# Substitutions in a minibinder against Vibrio alpha-ribazole phosphatase

Target, alpha-ribazole phosphatase from Vibrio: MSVNIYLIRHGKTLGAAALNGRTDVEVAKKTQQEICQKLLEQYEFTQVVSSPLSRCWELGKLLHQTKPSLSLQSVAAFQELDFGRYDGVPYDELGENWRDLEAFWQAPEKVTLPGAEPLSLGFARVQLAWQQLVLGCQTDTALIAHGGTIRFILADVLGVNWANPKWYSTLEIANQSVTHIEINRYQGETFFKVKTIGARL

Starting binder: MSEREREKEELIRELMRLYNRFFRNGRDNEEDKREILRVAERLYDLFKYDDGEAVRVYNFSVQLVVFGAGDMF

Co-folded model of the target and the binder:
Amino acid sequence: MSVNIYLIRHGKTLGAAALNGRTDVEVAKKTQQEICQKLLEQYEFTQVVSSPLSRCWELGKLLHQTKPSLSLQSVAAFQELDFGRYDGVPYDELGENWRDLEAFWQAPEKVTLPGAEPLSLGFARVQLAWQQLVLGCQTDTALIAHGGTIRFILADVLGVNWANPKWYSTLEIANQSVTHIEINRYQGETFFKVKTIGARL
Amino acid sequence: MSEREREKEELIRELMRLYNRFFRNGRDNEEDKREILRVAERLYDLFKYDDGEAVRVYNFSVQLVVFGAGDMF
Repeated sequence: MSVNIYLIRHGKTLGAAALNGRTDVEVAKKTQQEICQKLLEQYEFTQVVSSPLSRCWELGKLLHQTKPSLSLQSVAAFQELDFGRYDGVPYDELGENWRDLEAFWQAPEKVTLPGAEPLSLGFARVQLAWQQLVLGCQTDTALIAHGGTIRFILADVLGVNWANPKWYSTLEIANQSVTHIEINRYQGETFFKVKTIGARL
Repeated sequence: MSEREREKEELIRELMRLYNRFFRNGRDNEEDKREILRVAERLYDLFKYDDGEAVRVYNFSVQLVVFGAGDMF
């Protein structure tokens, strides 16, 4: 009748603070173990869906290794935005390039960083993948993803304008947090209930 | 470029150097926060009536150091 989907933002990444999209930065193994243990202690799910990026996928693999009854799959469309030329560049090396980042930050729906994925295309791919997951999902699911992708999913579920820059600047989705969406199906219609947003594990 | 525009560019360049330092120091250094706000406020006070970039950069600085913004993705 109801299906629970738990959106998990990956743990804090190693290395210098940077705008990490497609750059395959990692989370410390000890942190992954702590997240894995807390998830299995606090939540019930039988399916794991993950971004293929290591910071998500390594957690998904660890969950499956710890509890082999969990199914595990990777969905490329749940990757974070590609930030192009700025992807993975440490903030403390930006210098005058901060001007480009500030412009993007203030209007991410209008400003695309050089070589980057436009926000609209990121939203469209995540929305499609989310809708496919919702259509096919029969059991409680953990979805391991990123700050941007979780915000896109929430915008779709809540009917929020994804192109409003305040959605990104005011909504906090902390590392190692859980957002809980309940799906109910009735007479061919899907109904959502957002039960928790960004609860730290 | 004009003397006024040169002054704006120097203030913005100083802010960008301070942003680098702020992140290098782990975003928690109170002196870094105070220096960023001081330079940003000076930029705002000098240019707020005729320079939209100055207003945006000021707002960005406040969001960055007061509200901890910069983790949108």

All structures and outcomes described here were predicted by a structural model and were not verified by measurement.

## G70L

Adding G70L to the binder was predicted to make binding tighter. The binder's loop glycine had only grazed target Y91 and W105, whereas leucine packed against both and reached target W98. It probably helped by covering aromatic surface that glycine, with no side chain, had left exposed. This mutant replaced the starting design as the reference, the best design so far.

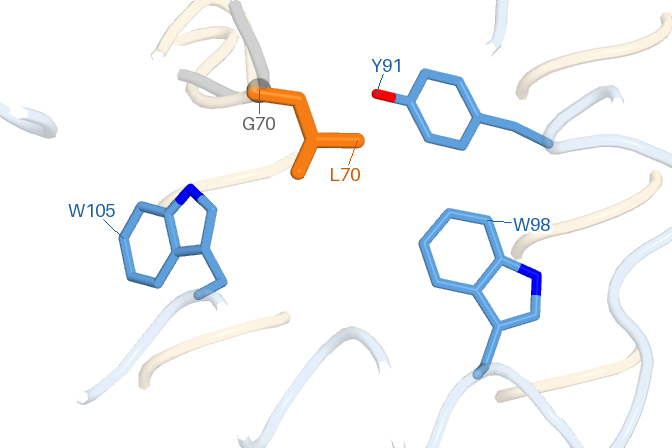
G70L with target Y91, W98 and W105, showing the old residue in gray, the new one in orange and target residues in blue. Only one of the repeated predictions is pictured each time, with dashes for its possible hydrogen bonds; the text follows the consensus of the predictions, so the two can differ.

## K8R

Predicted binding after K8R was about unchanged. The lysine, in binder helix 1, had lain near the like charge of target R99, and arginine made no lasting target contact. Neither residue seemed to contribute much, and the reference kept K8.

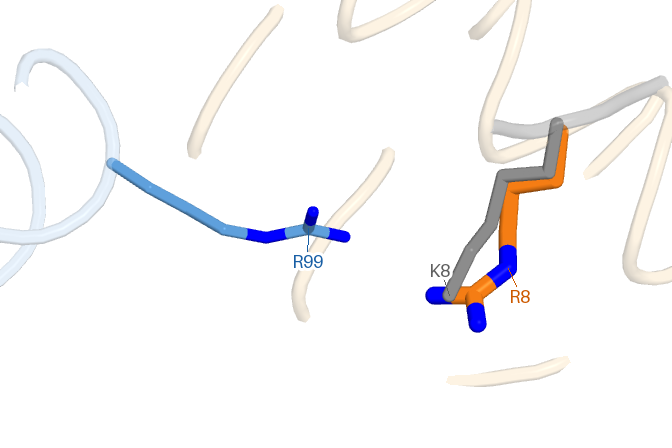
K8R with target R99.

## M72A

In terms of predicted binding, M72A was an improvement over the reference. The binder's loop methionine had rested against target W105, P108 and Y168. Alanine gave up P108 but added packing against target R151 while keeping the backbone hydrogen bond to it. Nearby, binder Q63 exchanged packing for a hydrogen bond with target W105, and binder D71 exchanged its salt bridge with target R9 for a backbone hydrogen bond. The smaller residue may have let the loop settle more comfortably. M72A was carried forward.

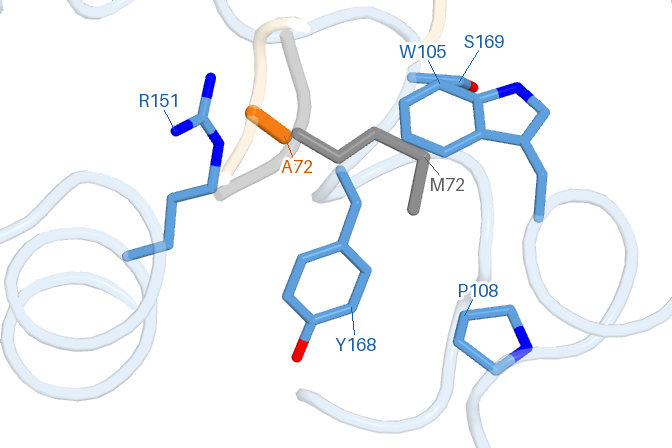
M72A with target W105, P108, R151, Y168 and S169.

## Y19W

Of the reference and the Y19W mutant, the better predicted binder was the reference, by far. Both rings at this site in binder helix 1 lay against target W98. With tryptophan, however, the salt bridges from binder E9 to target R99 and from binder R13 to target E96 disappeared, as did the packing of binder I12 against R99. The larger ring probably displaced the helix, and new contacts from binder helix 3 did not compensate.

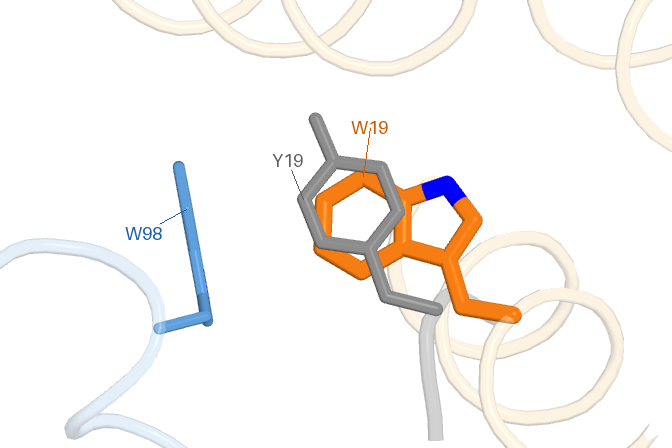
Y19W with target W98.

## Y19H

The Y19H mutant was expected to bind far less avidly than the reference. Binder Y19 had leaned on target W98, but the mutant could not be placed reliably, leaving no new contacts to interpret. Since a larger ring and a smaller, more polar one both fared badly, the site appeared to need a close match to tyrosine, which stayed.

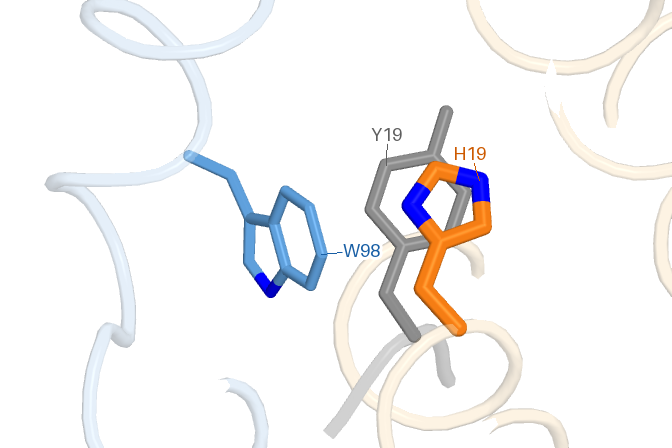
Y19H with target W98.

## F73K

For F73K, the model expected binding to fall. The binder's terminal phenylalanine had occupied a largely nonpolar pocket formed by target L19, L81, F83, F104, W105, G148 and Y168. Lysine left these contacts behind and only brushed target R9. Burying a charge is costly, which probably explained why it could not stand in for the ring. F73 was retained.

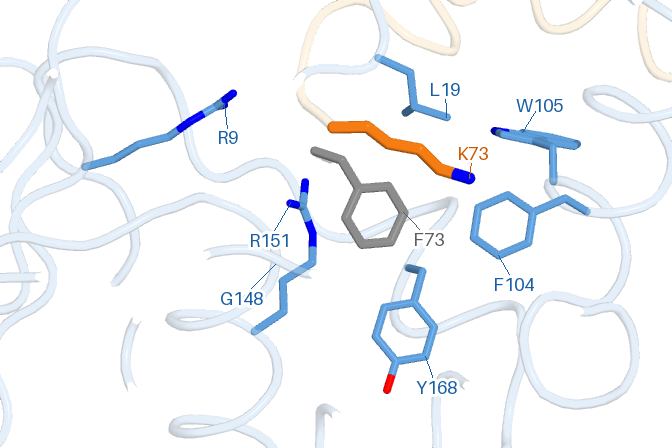
F73K with target R9, L19, F104, W105, G148, R151 and Y168.

## D71A

Adding D71A to the binder was predicted to weaken binding. This loop position kept its backbone hydrogen bond to target R9, but binder M16 lost contact with target R99, and binder R56 lost its salt bridge to target E102. Aspartate may have helped to position the loop or to complement the nearby target arginine, although its direct contact did not explain the result. The reference kept D71.

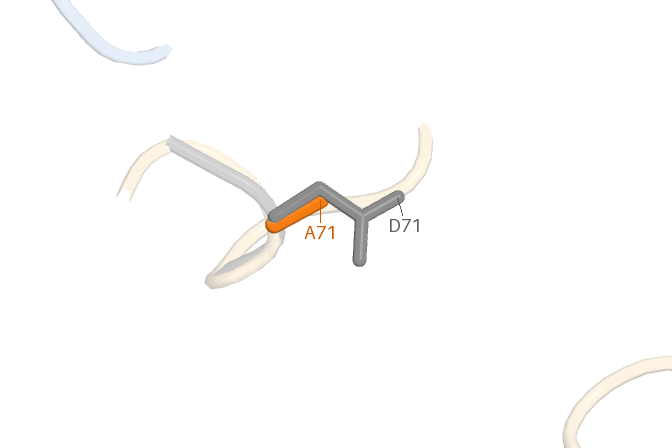
D71A, with no target residue near enough to be drawn.

## F23L

Predicted binding after F23L was sharply reduced. In binder helix 1, phenylalanine had touched target Y91, D92 and W98, and leucine kept only the aromatic partners. Binder M16 and N20 also lost their contacts with target G95, and binder R56 its salt bridge, although binder R24 gained one with target D92. A broad, flat ring seemed to seat the helix better than a branched chain, and F23 stayed.

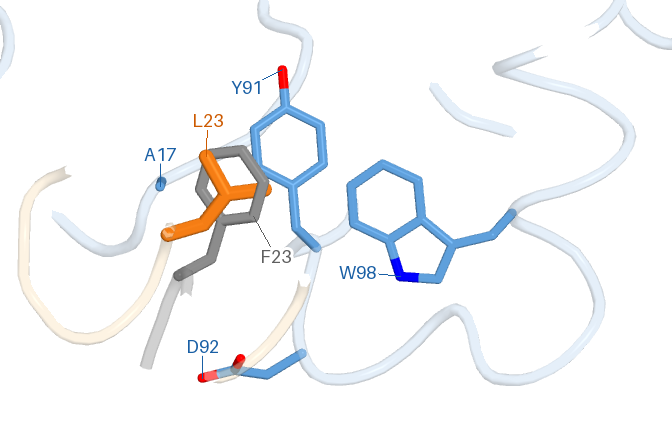
F23L with target A17, Y91, D92 and W98.

## M16V

In terms of predicted binding, M16V was a large step backward. From binder helix 1, methionine had stretched across target G95, E96, W98 and R99, whereas valine reached only G95 and W98. Binder N20 also lost its hydrogen bond to the target G95 backbone. Valine was probably too short for this surface, and its beta branching may have suited the helix poorly. It was not kept.

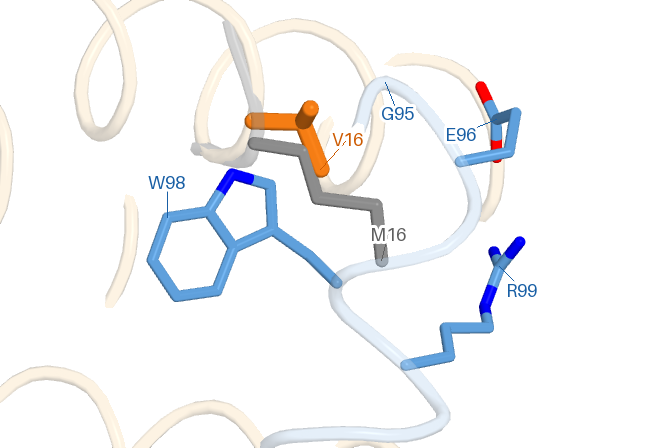
M16V with target G95, E96, W98 and R99.

## L70W

Between the reference and the L70W mutant, the model strongly favored the reference. The binder's loop leucine had bridged target Y91, W98 and W105, but tryptophan held only W105, and binder R56 and Q63 lost polar contacts. Taken with G70L, this suggested a hollow that glycine underfilled and tryptophan could not fit. L70 remained.

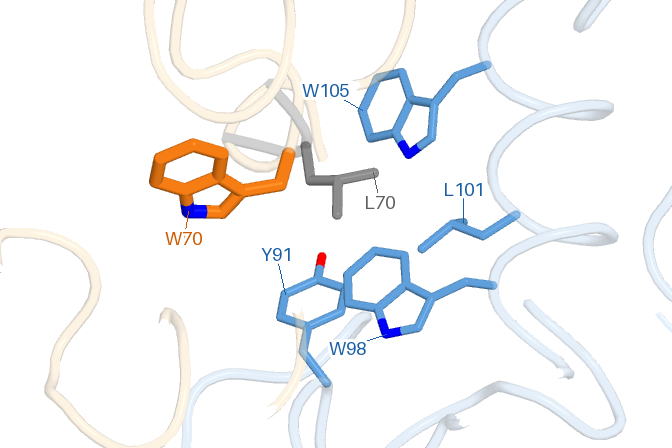
L70W with target Y91, W98, L101 and W105.

## F60Y

The F60Y mutant was predicted to bind much less avidly than the reference. In binder helix 3, phenylalanine had nestled against target W98, E102 and W105. The tyrosine mutant gave no trustworthy arrangement of the complex, so the cause was uncertain. One possibility was that the added hydroxyl found neither room nor a hydrogen-bond partner. F60 was kept.

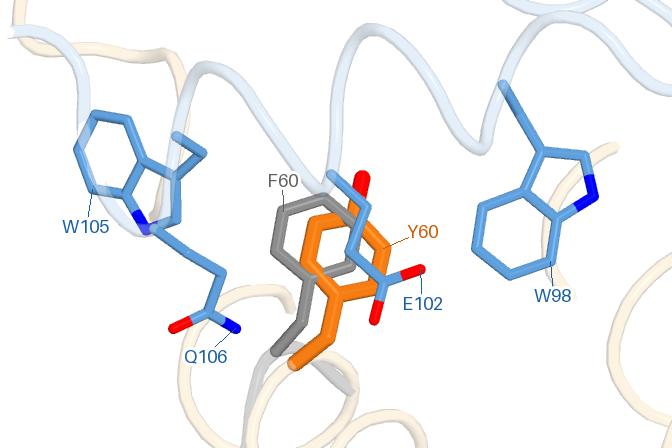
F60Y with target W98, E102, W105 and Q106.

## M16F

For M16F, the model expected binding to rise. Phenylalanine in binder helix 1 met the same target residues as methionine: G95, E96, W98 and R99. Binder I12 and F23 even lost contact with target R99 and D92, respectively. The gain therefore probably came from fit, with a rigid ring covering the patch better than a flexible chain. M16F joined the reference.

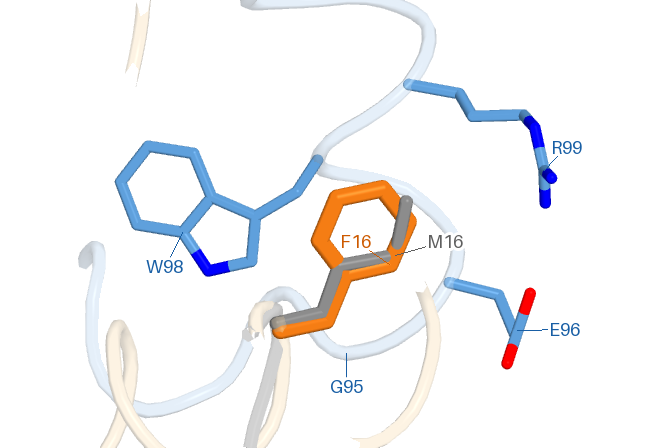
M16F with target G95, E96, W98 and R99.

## F16L

Putting F16L into the binder was expected to make binding weaker. Leucine preserved the target partners of phenylalanine, but the salt bridge from binder R56 to target E102 was lost, despite some added packing elsewhere. The series at position 16 suggested that hydrophobicity alone was not enough and that a broad aromatic face fitted best. F16 stayed.

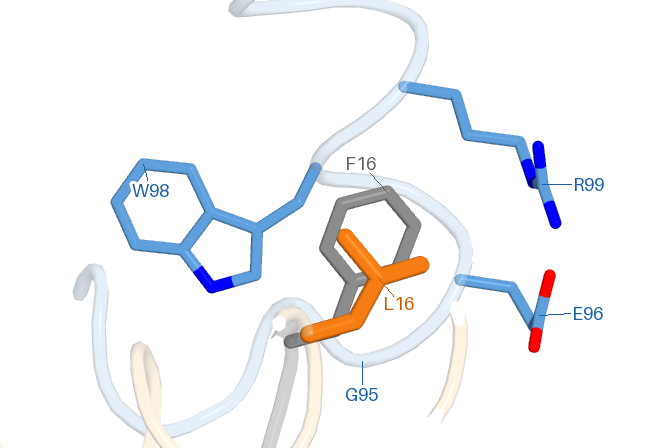
F16L with target G95, E96, W98 and R99.

## V66F

Predicted binding after V66F was improved. Neither residue at this site in binder helix 3 made a persistent target contact, and the only contact change was that binder F73 no longer touched target L19. The contacts thus did not explain the gain, though the ring may have steadied the binder itself. V66F was carried forward.

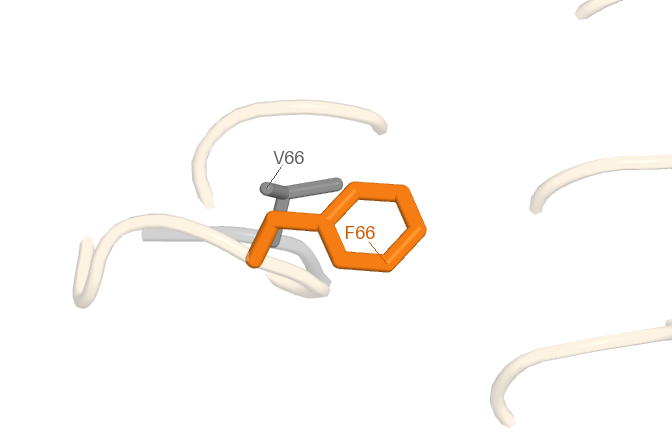
V66F, with no target residue near enough to be drawn.

## R56F

In terms of predicted binding, R56F was a step backward from the reference. Arginine in binder helix 3 had formed a salt bridge with target E102. Phenylalanine lay against target Q106 instead, and binder F23 gained contact with target A17. The extra packing apparently did not repay the loss of the charge pair, and R56 was retained.

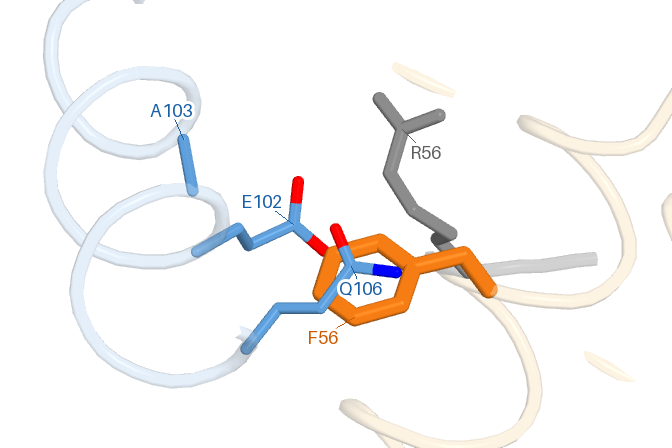
R56F with target E102, A103 and Q106.

## A69L

Of the reference and the A69L mutant, the better predicted binder was the reference. The binder's loop alanine had touched target W105, and leucine extended this to target S169, but binder Q63 lost its hydrogen bond to W105. The added bulk may have disturbed the fit around that tryptophan. A69 stayed.

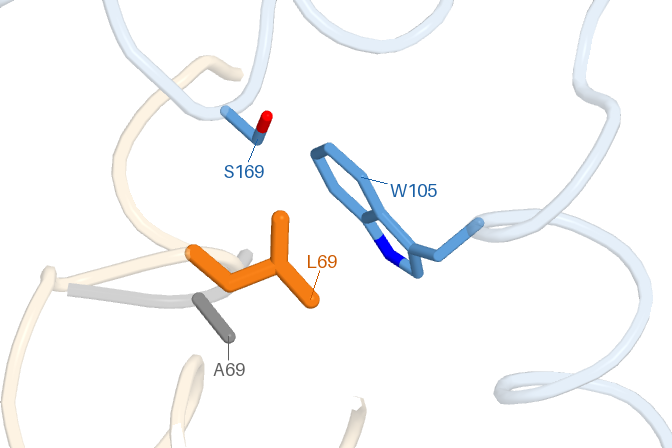
A69L with target W105 and S169.

## D71F

The D71F mutant was expected to bind less avidly than the reference. The binder loop lost its backbone hydrogen bond to target R9, and the new ring merely skimmed target W105, which binder F73 no longer contacted. As alanine had also fared worse, the loop seemed to prefer aspartate to a nonpolar residue of either size. D71 was kept.

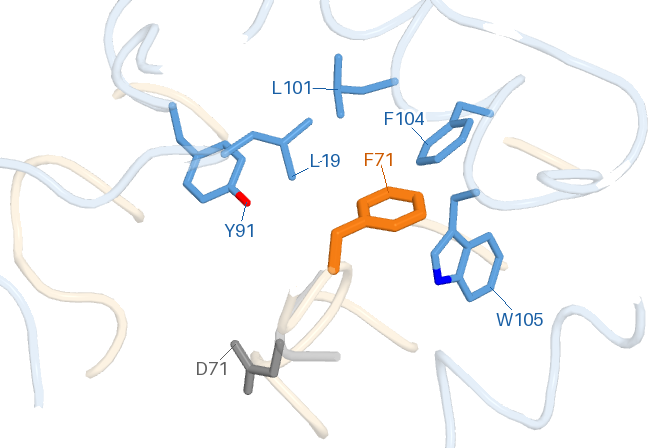
D71F, with the old binder overlaid on the new pose, beside target L19, Y91, L101, F104 and W105.

## A72P

For A72P, the model expected binding to fall steeply. Proline preserved alanine's packing against target W105, R151 and Y168 and its backbone hydrogen bonds with target G148 and R151. The losses fell on its loop neighbors: binder A69 and F73 parted from target W105, and binder L70 from target Y91. Proline's restricted backbone probably reshaped the loop, and A72 remained.

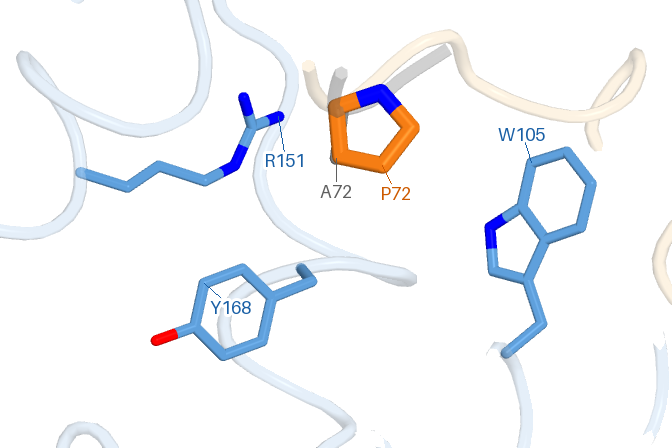
A72P with target W105, R151 and Y168.

## The final design

The best design combined M16F, V66F, G70L and M72A. It was predicted to bind far better than the starting design, and its interface was modelled with confidence.

Final binder: MSEREREKEELIRELFRLYNRFFRNGRDNEEDKREILRVAERLYDLFKYDDGEAVRVYNFSVQLVFFGALDAF

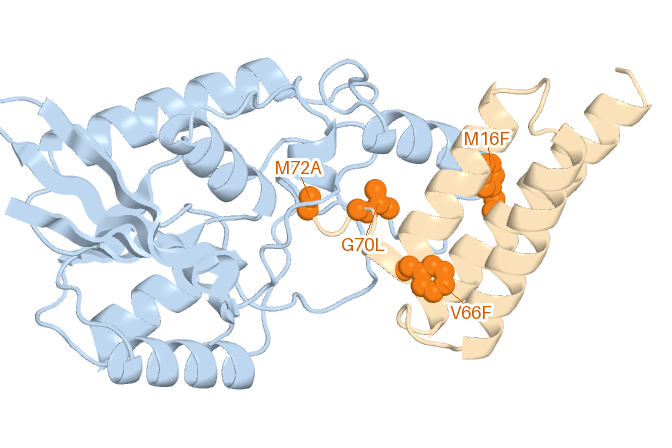
The whole final complex, with the target in pale blue, the binder in pale orange and side chains that differ from the start as orange spheres.

## What the predictions favored against this target

The predictions favored a closely fitted nonpolar surface around target W98 and W105. On the binder's helices, this meant phenylalanine at 16, 23 and 60 and tyrosine at 19. Aliphatic residues did worse at 16 and 23, and even the aromatic exchanges tried at 19 and 60 were very costly.

In the binder's terminal loop, the model preferred a medium-sized leucine at 70, small alanines at 69 and 72, aspartate at 71, and phenylalanine at 73 in the pocket lined by target L81, F83 and F104. Phenylalanine was also favored at binder position 66, for reasons the contacts did not reveal.

Polar contacts bordered this core. Binder E9 and E53 paired with target R99, binder R13 with target E96, and binder R56 with target E102, while binder N20, R24 and Q63 supplied hydrogen bonds. Of these positions, only 56 was substituted, and arginine was preferred.

The predictions argued against extra bulk at binder position 69, tryptophan at 70, nonpolar residues at 71, proline at 72, lysine in the pocket at 73, and trading the salt bridge at 56 for packing.